Q: The target is a DUF3606 domain-containing protein from Clostridium.

Target sequence: MLGFKFKRKTGNKTYKAPLNYSIINLDEDDEINWWCKELSCTEEELIDAVNKVGNSTNRVKEYFGEN

Starting antibody Fv: VH: QVQLVQSGAEVKKPGSSVKVSCKASGGSLSSSRVSWVRQAPGQGLEWMGWILVRRGYPNYAQKFQGRVIITADESSNTAYMELNSLKSEDTAVYYCAKPDLDRFRNEGGLGQIPLDIWGQGTMVTVSS VL: DIVLTQTPLSLPVSLGDQASISCRSSQSLVDDGGNISLHWYLQKPGQSPKLLIYKASNRFSGVPDRFSGSGSGTDFTLKISRVEAEDLGVYFCSQSQGYISVTFGAGTKLELK

Here is the predicted structure of the unmutated complex.
Amino acid sequence: MLGFKFKRKTGNKTYKAPLNYSIINLDEDDEINWWCKELSCTEEELIDAVNKVGNSTNRVKEYFGEN
Amino acid sequence: QVQLVQSGAEVKKPGSSVKVSCKASGGSLSSSRVSWVRQAPGQGLEWMGWILVRRGYPNYAQKFQGRVIITADESSNTAYMELNSLKSEDTAVYYCAKPDLDRFRNEGGLGQIPLDIWGQGTMVTVSS
Amino acid sequence: DIVLTQTPLSLPVSLGDQASISCRSSQSLVDDGGNISLHWYLQKPGQSPKLLIYKASNRFSGVPDRFSGSGSGTDFTLKISRVEAEDLGVYFCSQSQGYISVTFGAGTKLELK
């Protein structure tokens, strides 16, 4: 019982991982996108968090209640 | 190298607004964070806020929250700072400034990089 | 906000003197990645600020080696080994930690005796 699977077009970009996981770099588009995926947030939510608590990954996670 | 050229000097009355432009040449603002910094005569430097140009998200210094509007137009490669409800103590030179991200890209923690590209400044005089 | 306190506010010198300028921060300027967000600028009359030292100790391109920066945490120092006439002006320390804000010290005026 073998059927052909249609290949699905993969539409998602692979974002380059952060150079340093302890901080969030708002100056690199791939890092913004990577962190939004990792933290399950929008870019507006991520940028608002960083503007309020700084670029520390731990502080941003605490801001979102993920610590 | 990117250069920032600002709009010319302005004389304003109290209660009015001013909008200063900052046009980049020799490179794009699209990947850049642009800050606005002012300096009253004989005084130090005072940061007003910044904007992530591509994303359109500003961040304002608490002192200016509610009076300053920082915007950018990617298509014209220009950032703007508007200051409302002007008072005589708003008389200052207003600078736009940005990091050179190509210069600092591999420094890690890019949010710690300096403002190494500065516009020439725009004198705004607020007087009756 | 992070407060930067510069001392002295005025530093009279003779040409050839060594000069030393202090900047103290109300909070540590070392981020979770180990980066130091303290920078030094020189502003000459009628000019925009120019970067001298970034991340506490790195000389920016074209800055003479008579300029050096040191420090970590909350205490930072800029030194000029032999002051030249072109070094006169106002020196600012600045912090840019974490995208929350940028702040500047009040400035140190390096001037001839």

A: All structures and outcomes here come from computer predictions, not from measurements.

Q: Numbering runs sequentially along each chain, with H: for heavy, L: for light and no prefix for the target. H:R54, in CDR-H2, lies against D29 and forms a salt bridge with it. Would H:R54Y make the binder better?

A: Probably not; it looks unchanged. Tyrosine still leans on D29, and H:Q112 gains a hydrogen bond to N55. The salt bridge seems dispensable in this exchange.

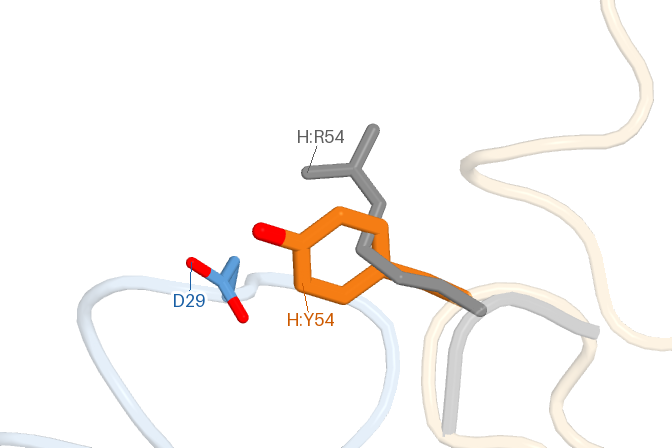
H:R54Y beside D29, with the old side chain gray, the new one orange and target residues blue. In every panel, a dashed line is a polar contact in that particular model; some don't hold up in repeat predictions, and the text doesn't count them.

Q: H:N59, also in CDR-H2, rests on N51. Is H:N59R predicted to strengthen or weaken binding?

A: Neither; predicted binding stays about the same. Arginine keeps the contact and hydrogen-bonds to the N51 backbone, with no evident benefit.

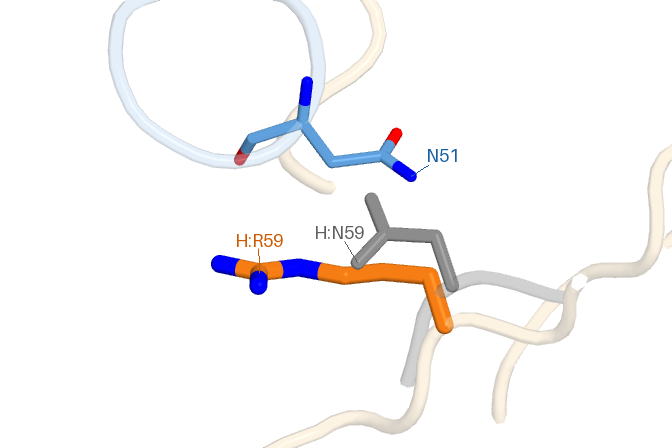
H:N59R beside N51.

Q: L:I100, in CDR-L3, sits against V53 and G54. What consequence does L:I100L have for predicted binding?

A: Essentially none. Leucine covers the same residues and also reaches K52, so either hydrophobic shape appears to fit.

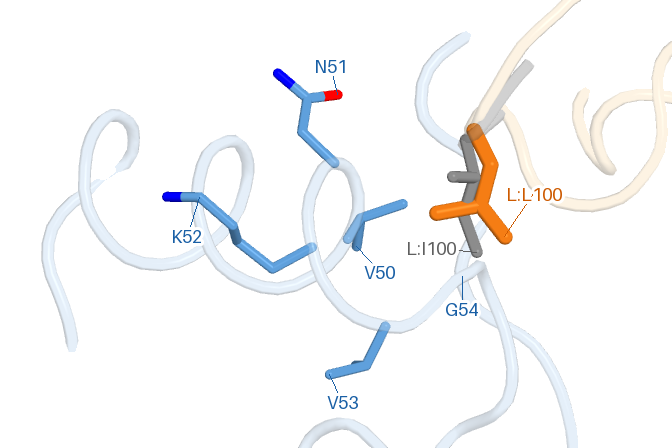
L:I100L with the target stretch from V50 to G54.

Q: H:N59 contacts N51, while L:D31 in CDR-L1 grazes I23 and N55. If H:N59D + L:D31E were the only difference from the current lead, would predicted binding remain the same?

A: No, it would decrease, and the complex cannot be placed reliably. Added negative charge may suit this acidic surface poorly, but neither substitution can be blamed individually.

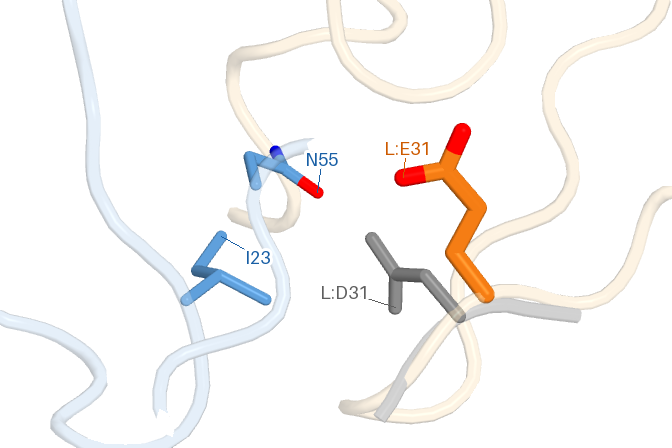
L:D31E with I23 and N55.

Q: L:Y99, in CDR-L3, lies against L26, D27, V50 and N55, and hydrogen-bonds to N25, D27 and the L26 backbone. Indicate whether L:Y99R raises, lowers or preserves predicted binding.

A: It lowers it sharply, leaving no trustworthy pose. A flexible, charged side chain probably cannot replace a ring beside the hydrophobic L26 and V50.

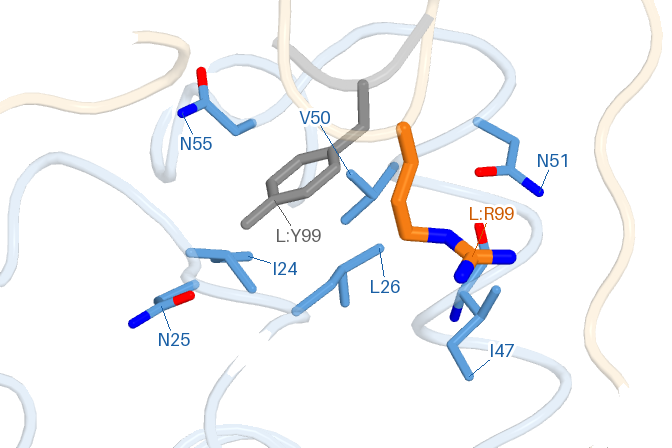
L:Y99R laid onto the earlier design's pose, with N25, L26, V50 and neighbors.

Q: H:Y57, in CDR-H2, covers the helix residues E43, E44 and I47 and hydrogen-bonds to E43. Would H:Y57G improve the binder?

A: Probably not; it looks unchanged. Glycine only brushes I47 and N51, and H:R55 loses contact with I47. New hydrogen bonds, from H:S31 to D29 and from the L:G33 backbone to N20, may compensate.

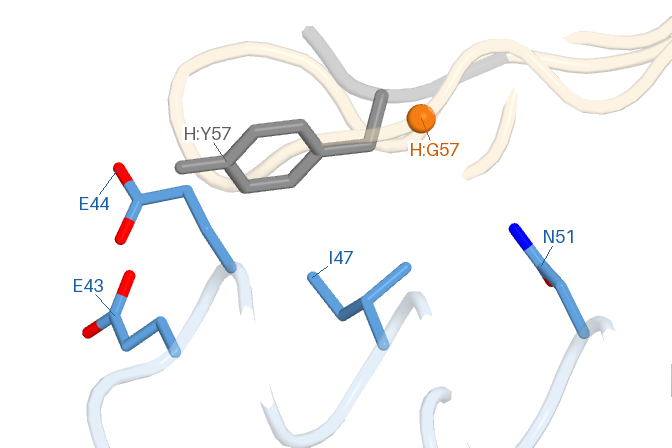
H:Y57G with E43, E44, I47 and N51.

Q: The current lead still has L:Y99, with its hydrogen bonds to the N25–D27 loop. Is L:Y99F predicted to strengthen or weaken binding?

A: It is predicted to strengthen it, and this variant becomes the current lead. Phenylalanine gives up the hydrogen bonds but nestles against N25, L26, D27 and V50. The ring seems to be what matters; burying the hydroxyl may cost more than its bonds repay.

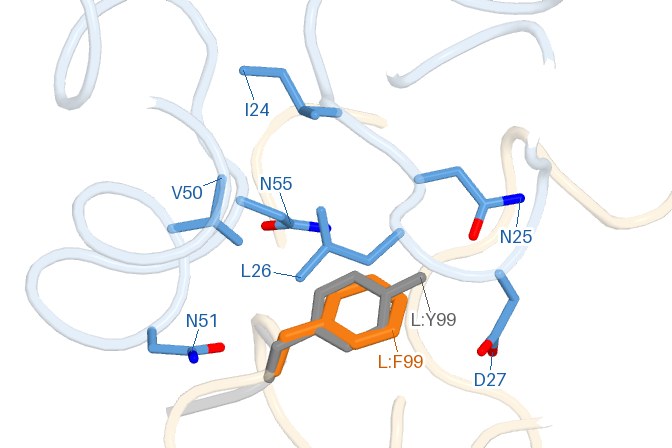
L:Y99F with N25, L26, D27, V50 and neighbors.

Q: Next door, L:G98 makes a backbone-to-backbone hydrogen bond with N55. What does L:G98N do to predicted binding?

A: It becomes much weaker. The backbone bond survives, asparagine presses on G54 and N55, and the L:G33 backbone bonds to N20. However, the hydrogen bonds from H:Y57 to E43 and L:D31 to N55 disappear. A side chain here may crowd the target loop or strain a turn that needs glycine.

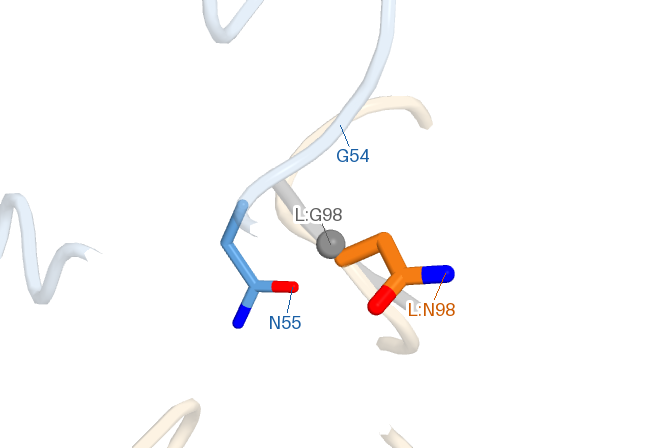
L:G98N with G54 and N55.

Q: H:R55, in CDR-H2, forms salt bridges with D29 and E43, hydrogen-bonds to N33 and the D29 backbone, and lies across I32, E43 and I47. With H:R55Y as the only change, would predicted binding stay the same?

A: No, it would increase, making this the current lead. Tyrosine keeps the packing and hydrogen-bonds to D29. Elsewhere, L:D32 meets S22 and H:Y57 loses its bond to E43. A ring plausibly covers the target's isoleucines well enough to outweigh the lost salt bridges.

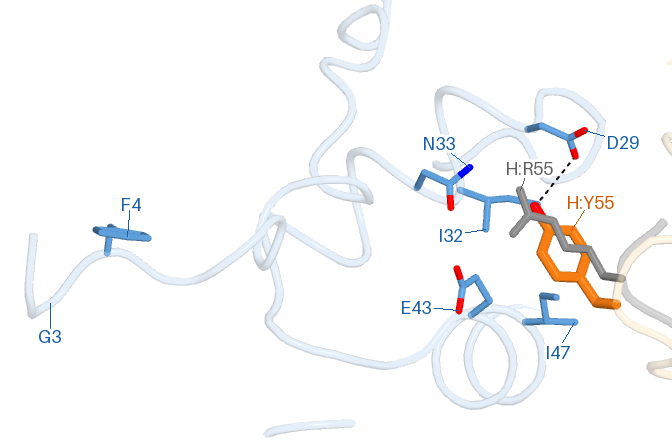
H:R55Y with D29, I32, N33, E43, I47 and neighbors.

Q: H:R33, in CDR-H1, has a salt bridge to D27, and L:G98 has its backbone bond to N55. Does H:R33H + L:G98S raise, lower or preserve predicted binding?

A: It lowers it greatly. Histidine offers D27 a hydrogen bond in place of the salt bridge, while serine keeps the backbone bond and touches G54. H:R105 gains a salt bridge to E28, but L:D31 lets go of N55. That last loss echoes L:G98N, though either substitution could be responsible.

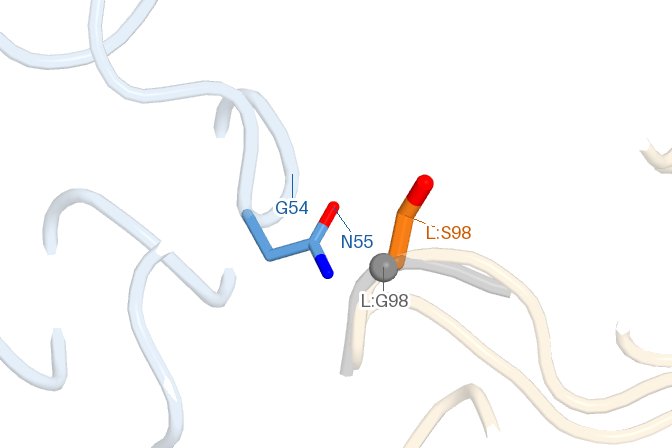
L:G98S with G54 and N55.

Q: H:W50, in CDR-H2, now only skims N51, and H:R54 pairs with D29. Would H:W50S + H:R54H give a better binder?

A: Probably not; it looks far worse, with no dependable pose. A large ring and a positive charge go together, so this variant alone cannot separate their effects.

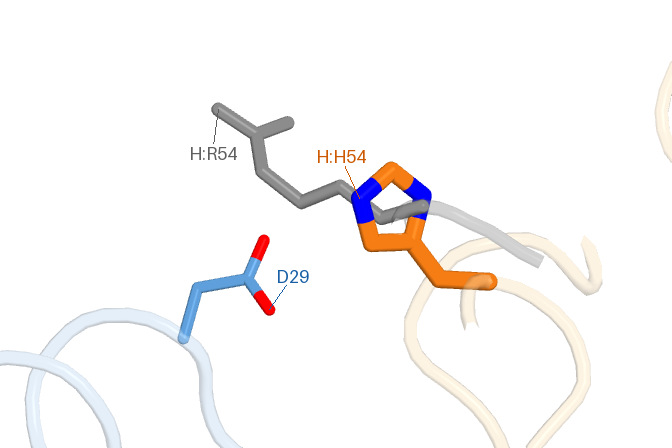
H:R54H beside D29.

Q: H:N59 still rests on N51. Is H:N59H expected to strengthen or weaken binding?

A: Neither; predicted binding is about the same. Histidine sits on N51 much as asparagine and arginine do, suggesting a fairly tolerant position.

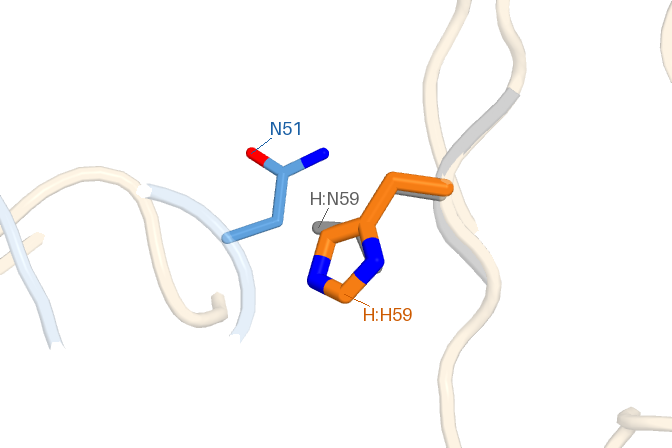
H:N59H beside N51.

Q: L:F99 contacts N25, L26, D27, V50 and N55. What consequence does L:F99I have in the predictions?

A: Binding becomes much weaker. Isoleucine keeps L26, V50 and N55 but misses N25 and D27. The L:D31 bond to N55 and the L:D32 contact with S22 also go, although H:W50 settles on N51 and the L:G33 backbone bonds to N20. Hydrophobicity alone seems insufficient without the ring's flat shape and reach.

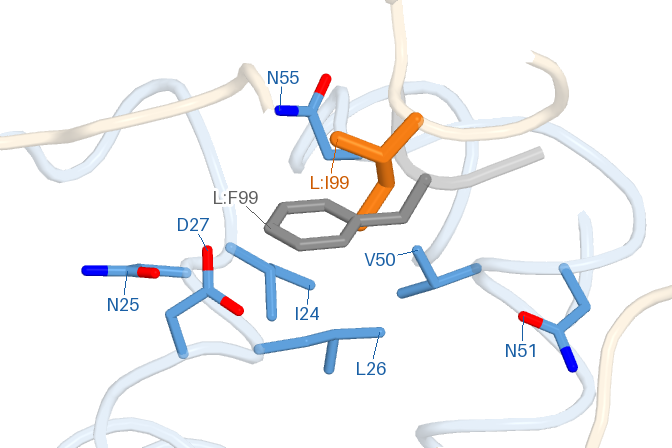
L:F99I with N25, L26, D27, V50 and neighbors.

Q: H:W50 has only its faint contact with N51. If H:W50S were the sole difference from the current lead, would predicted binding hold steady?

A: No, it would fall steeply, and no reliable pose emerges. This substitution could therefore account for the earlier result with H:R54H. So slight a contact does not explain the loss; tryptophan may instead support the antibody's own binding loops.

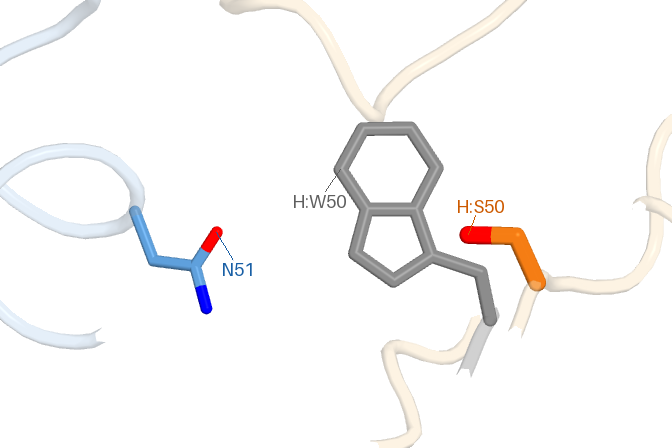
H:W50S beside N51.

Q: H:Y55 bonds to D29 and covers I32, E43 and I47, while L:F99 lies between the N25–D27 loop and V50. Indicate whether H:Y55H + L:F99W raises, lowers or preserves predicted binding.

A: It lowers it substantially. Histidine keeps the packing but bonds to E43 instead of D29, and tryptophan misses N25. L:D31 and L:D32 lose N55 and S22 respectively, while H:R105 pairs with E28. Tryptophan may be too bulky or histidine too small, but the two effects are entangled.

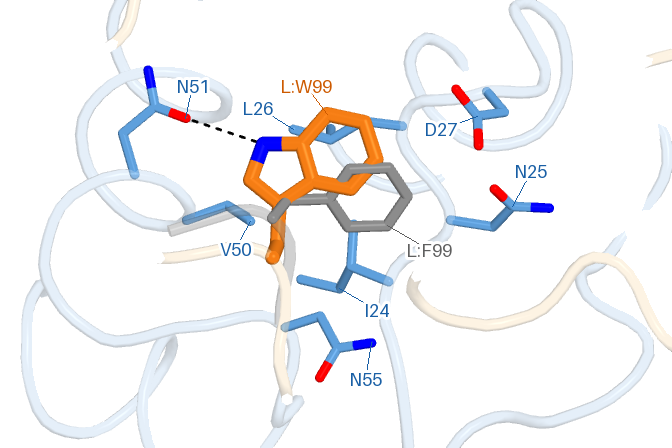
L:F99W with N25, L26, D27, V50 and neighbors.

Q: H:Q112, in CDR-H3, grazes D27, and L:D31 hydrogen-bonds to N55. Would H:Q112N + L:D31G make the binder better?

A: Probably not; it looks far worse. Asparagine just brushes N55, and glycine makes no lasting target contact. H:Y57 also leaves E44, and L:D32 leaves S22. Losing the bond to N55 is a plausible cause, though it is not tested in isolation.

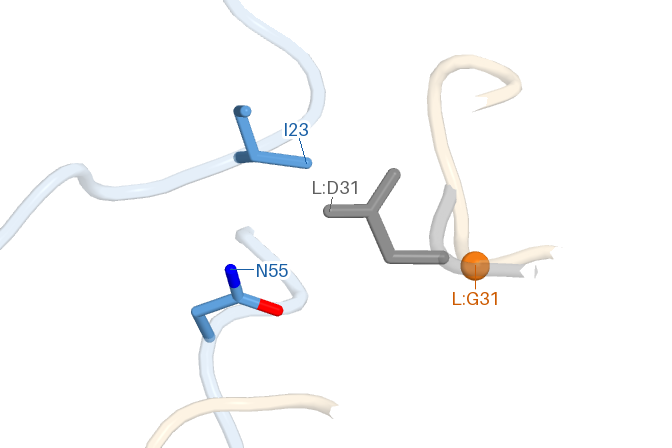
L:D31G with I23 and N55.

Q: In CDR-H3, H:L110 now has no persistent target contact, and H:Q112 is at the fringe of D27. Is H:L110G + H:Q112M predicted to strengthen or weaken binding?

A: It is predicted to strengthen it, and the pair joins the current lead. Glycine lightly touches I23, I24, N25 and N55, methionine grazes D27, and L:D32 loses S22. These contacts hardly explain the gain. The loop may settle more comfortably, but neither substitution can take the credit alone.

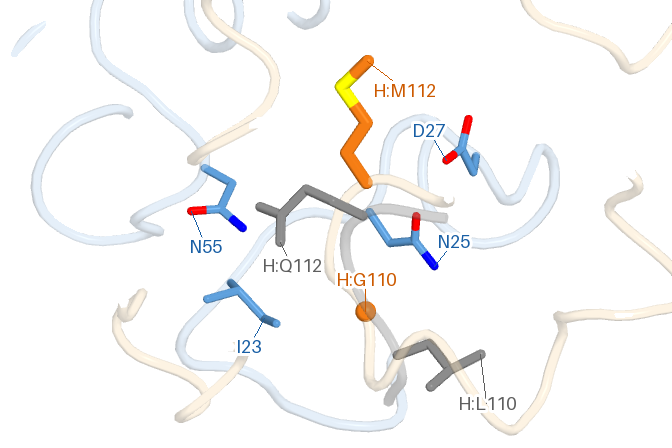
H:L110G + H:Q112M with I23, N25, D27 and N55.

Q: H:R33 retains its salt bridge to D27, and L:F99 sits against N25, L26, D27 and V50. How does H:R33I + L:F99Y affect predicted binding?

A: It becomes weaker. Isoleucine only skims L26 and D27, while tyrosine restores its hydrogen bonds to N25, D27 and the L26 backbone. Tyrosine already fared worse than phenylalanine here, so the cost of losing the salt bridge remains uncertain.

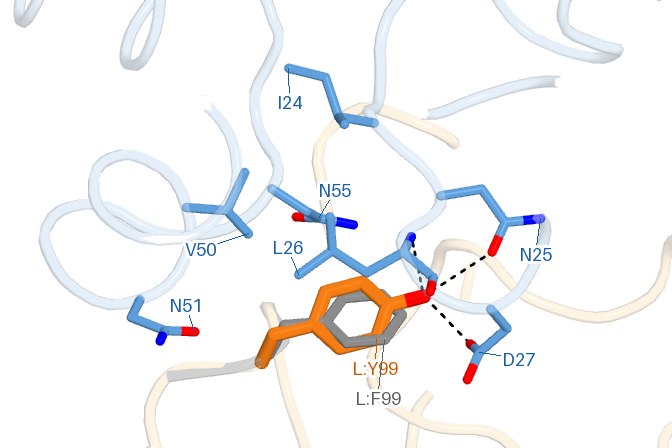
L:F99Y with N25, L26, D27, V50 and neighbors.

Q: Which design comes out best overall?

A: The one carrying H:R55Y + H:L110G + H:Q112M + L:Y99F. It is predicted to bind far better than the starting antibody, with a confidently modelled interface.

Final sequence: VH: QVQLVQSGAEVKKPGSSVKVSCKASGGSLSSSRVSWVRQAPGQGLEWMGWILVRYGYPNYAQKFQGRVIITADESSNTAYMELNSLKSEDTAVYYCAKPDLDRFRNEGGGGMIPLDIWGQGTMVTVSS VL: DIVLTQTPLSLPVSLGDQASISCRSSQSLVDDGGNISLHWYLQKPGQSPKLLIYKASNRFSGVPDRFSGSGSGTDFTLKISRVEAEDLGVYFCSQSQGFISVTFGAGTKLELK

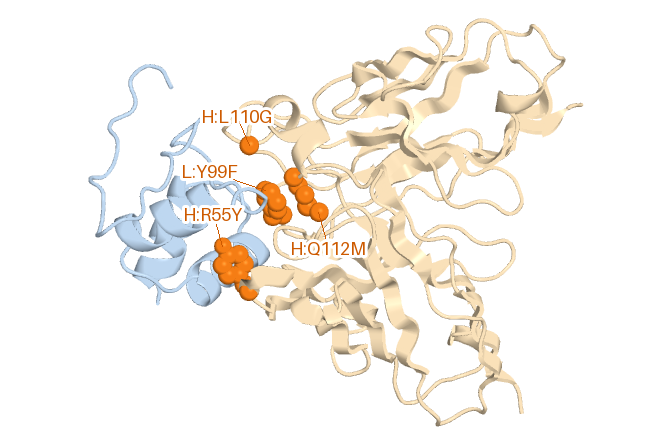
The whole final complex, with the target pale blue, the binder pale orange and side chains that differ from the start as orange spheres.

Q: What does this target want from a binder?

A: The predictions favor well-fitted rings on the hydrophobic patches of an acidic surface: phenylalanine at L:99 against L26 and V50, and tyrosine at H:55 across I32 and I47. Both outdo residues that make more polar contacts. They also favor keeping glycine at L:98, tryptophan at H:50 despite its scant target contact, and the pairing of H:G110 with H:M112.

The best model has H:R33 and the H:I113 backbone engaging D27, and L:D31 bonding to N55. Keeping H:R33 and L:D31 looks prudent, although each is changed only alongside another substitution. H:54, H:57, H:59 and L:100 tolerate the single substitutions tried.

The predictions argue against arginine or isoleucine at L:99, a side chain at L:98 and a small residue at H:50, and they give no reason to add hydrogen bonds for their own sake.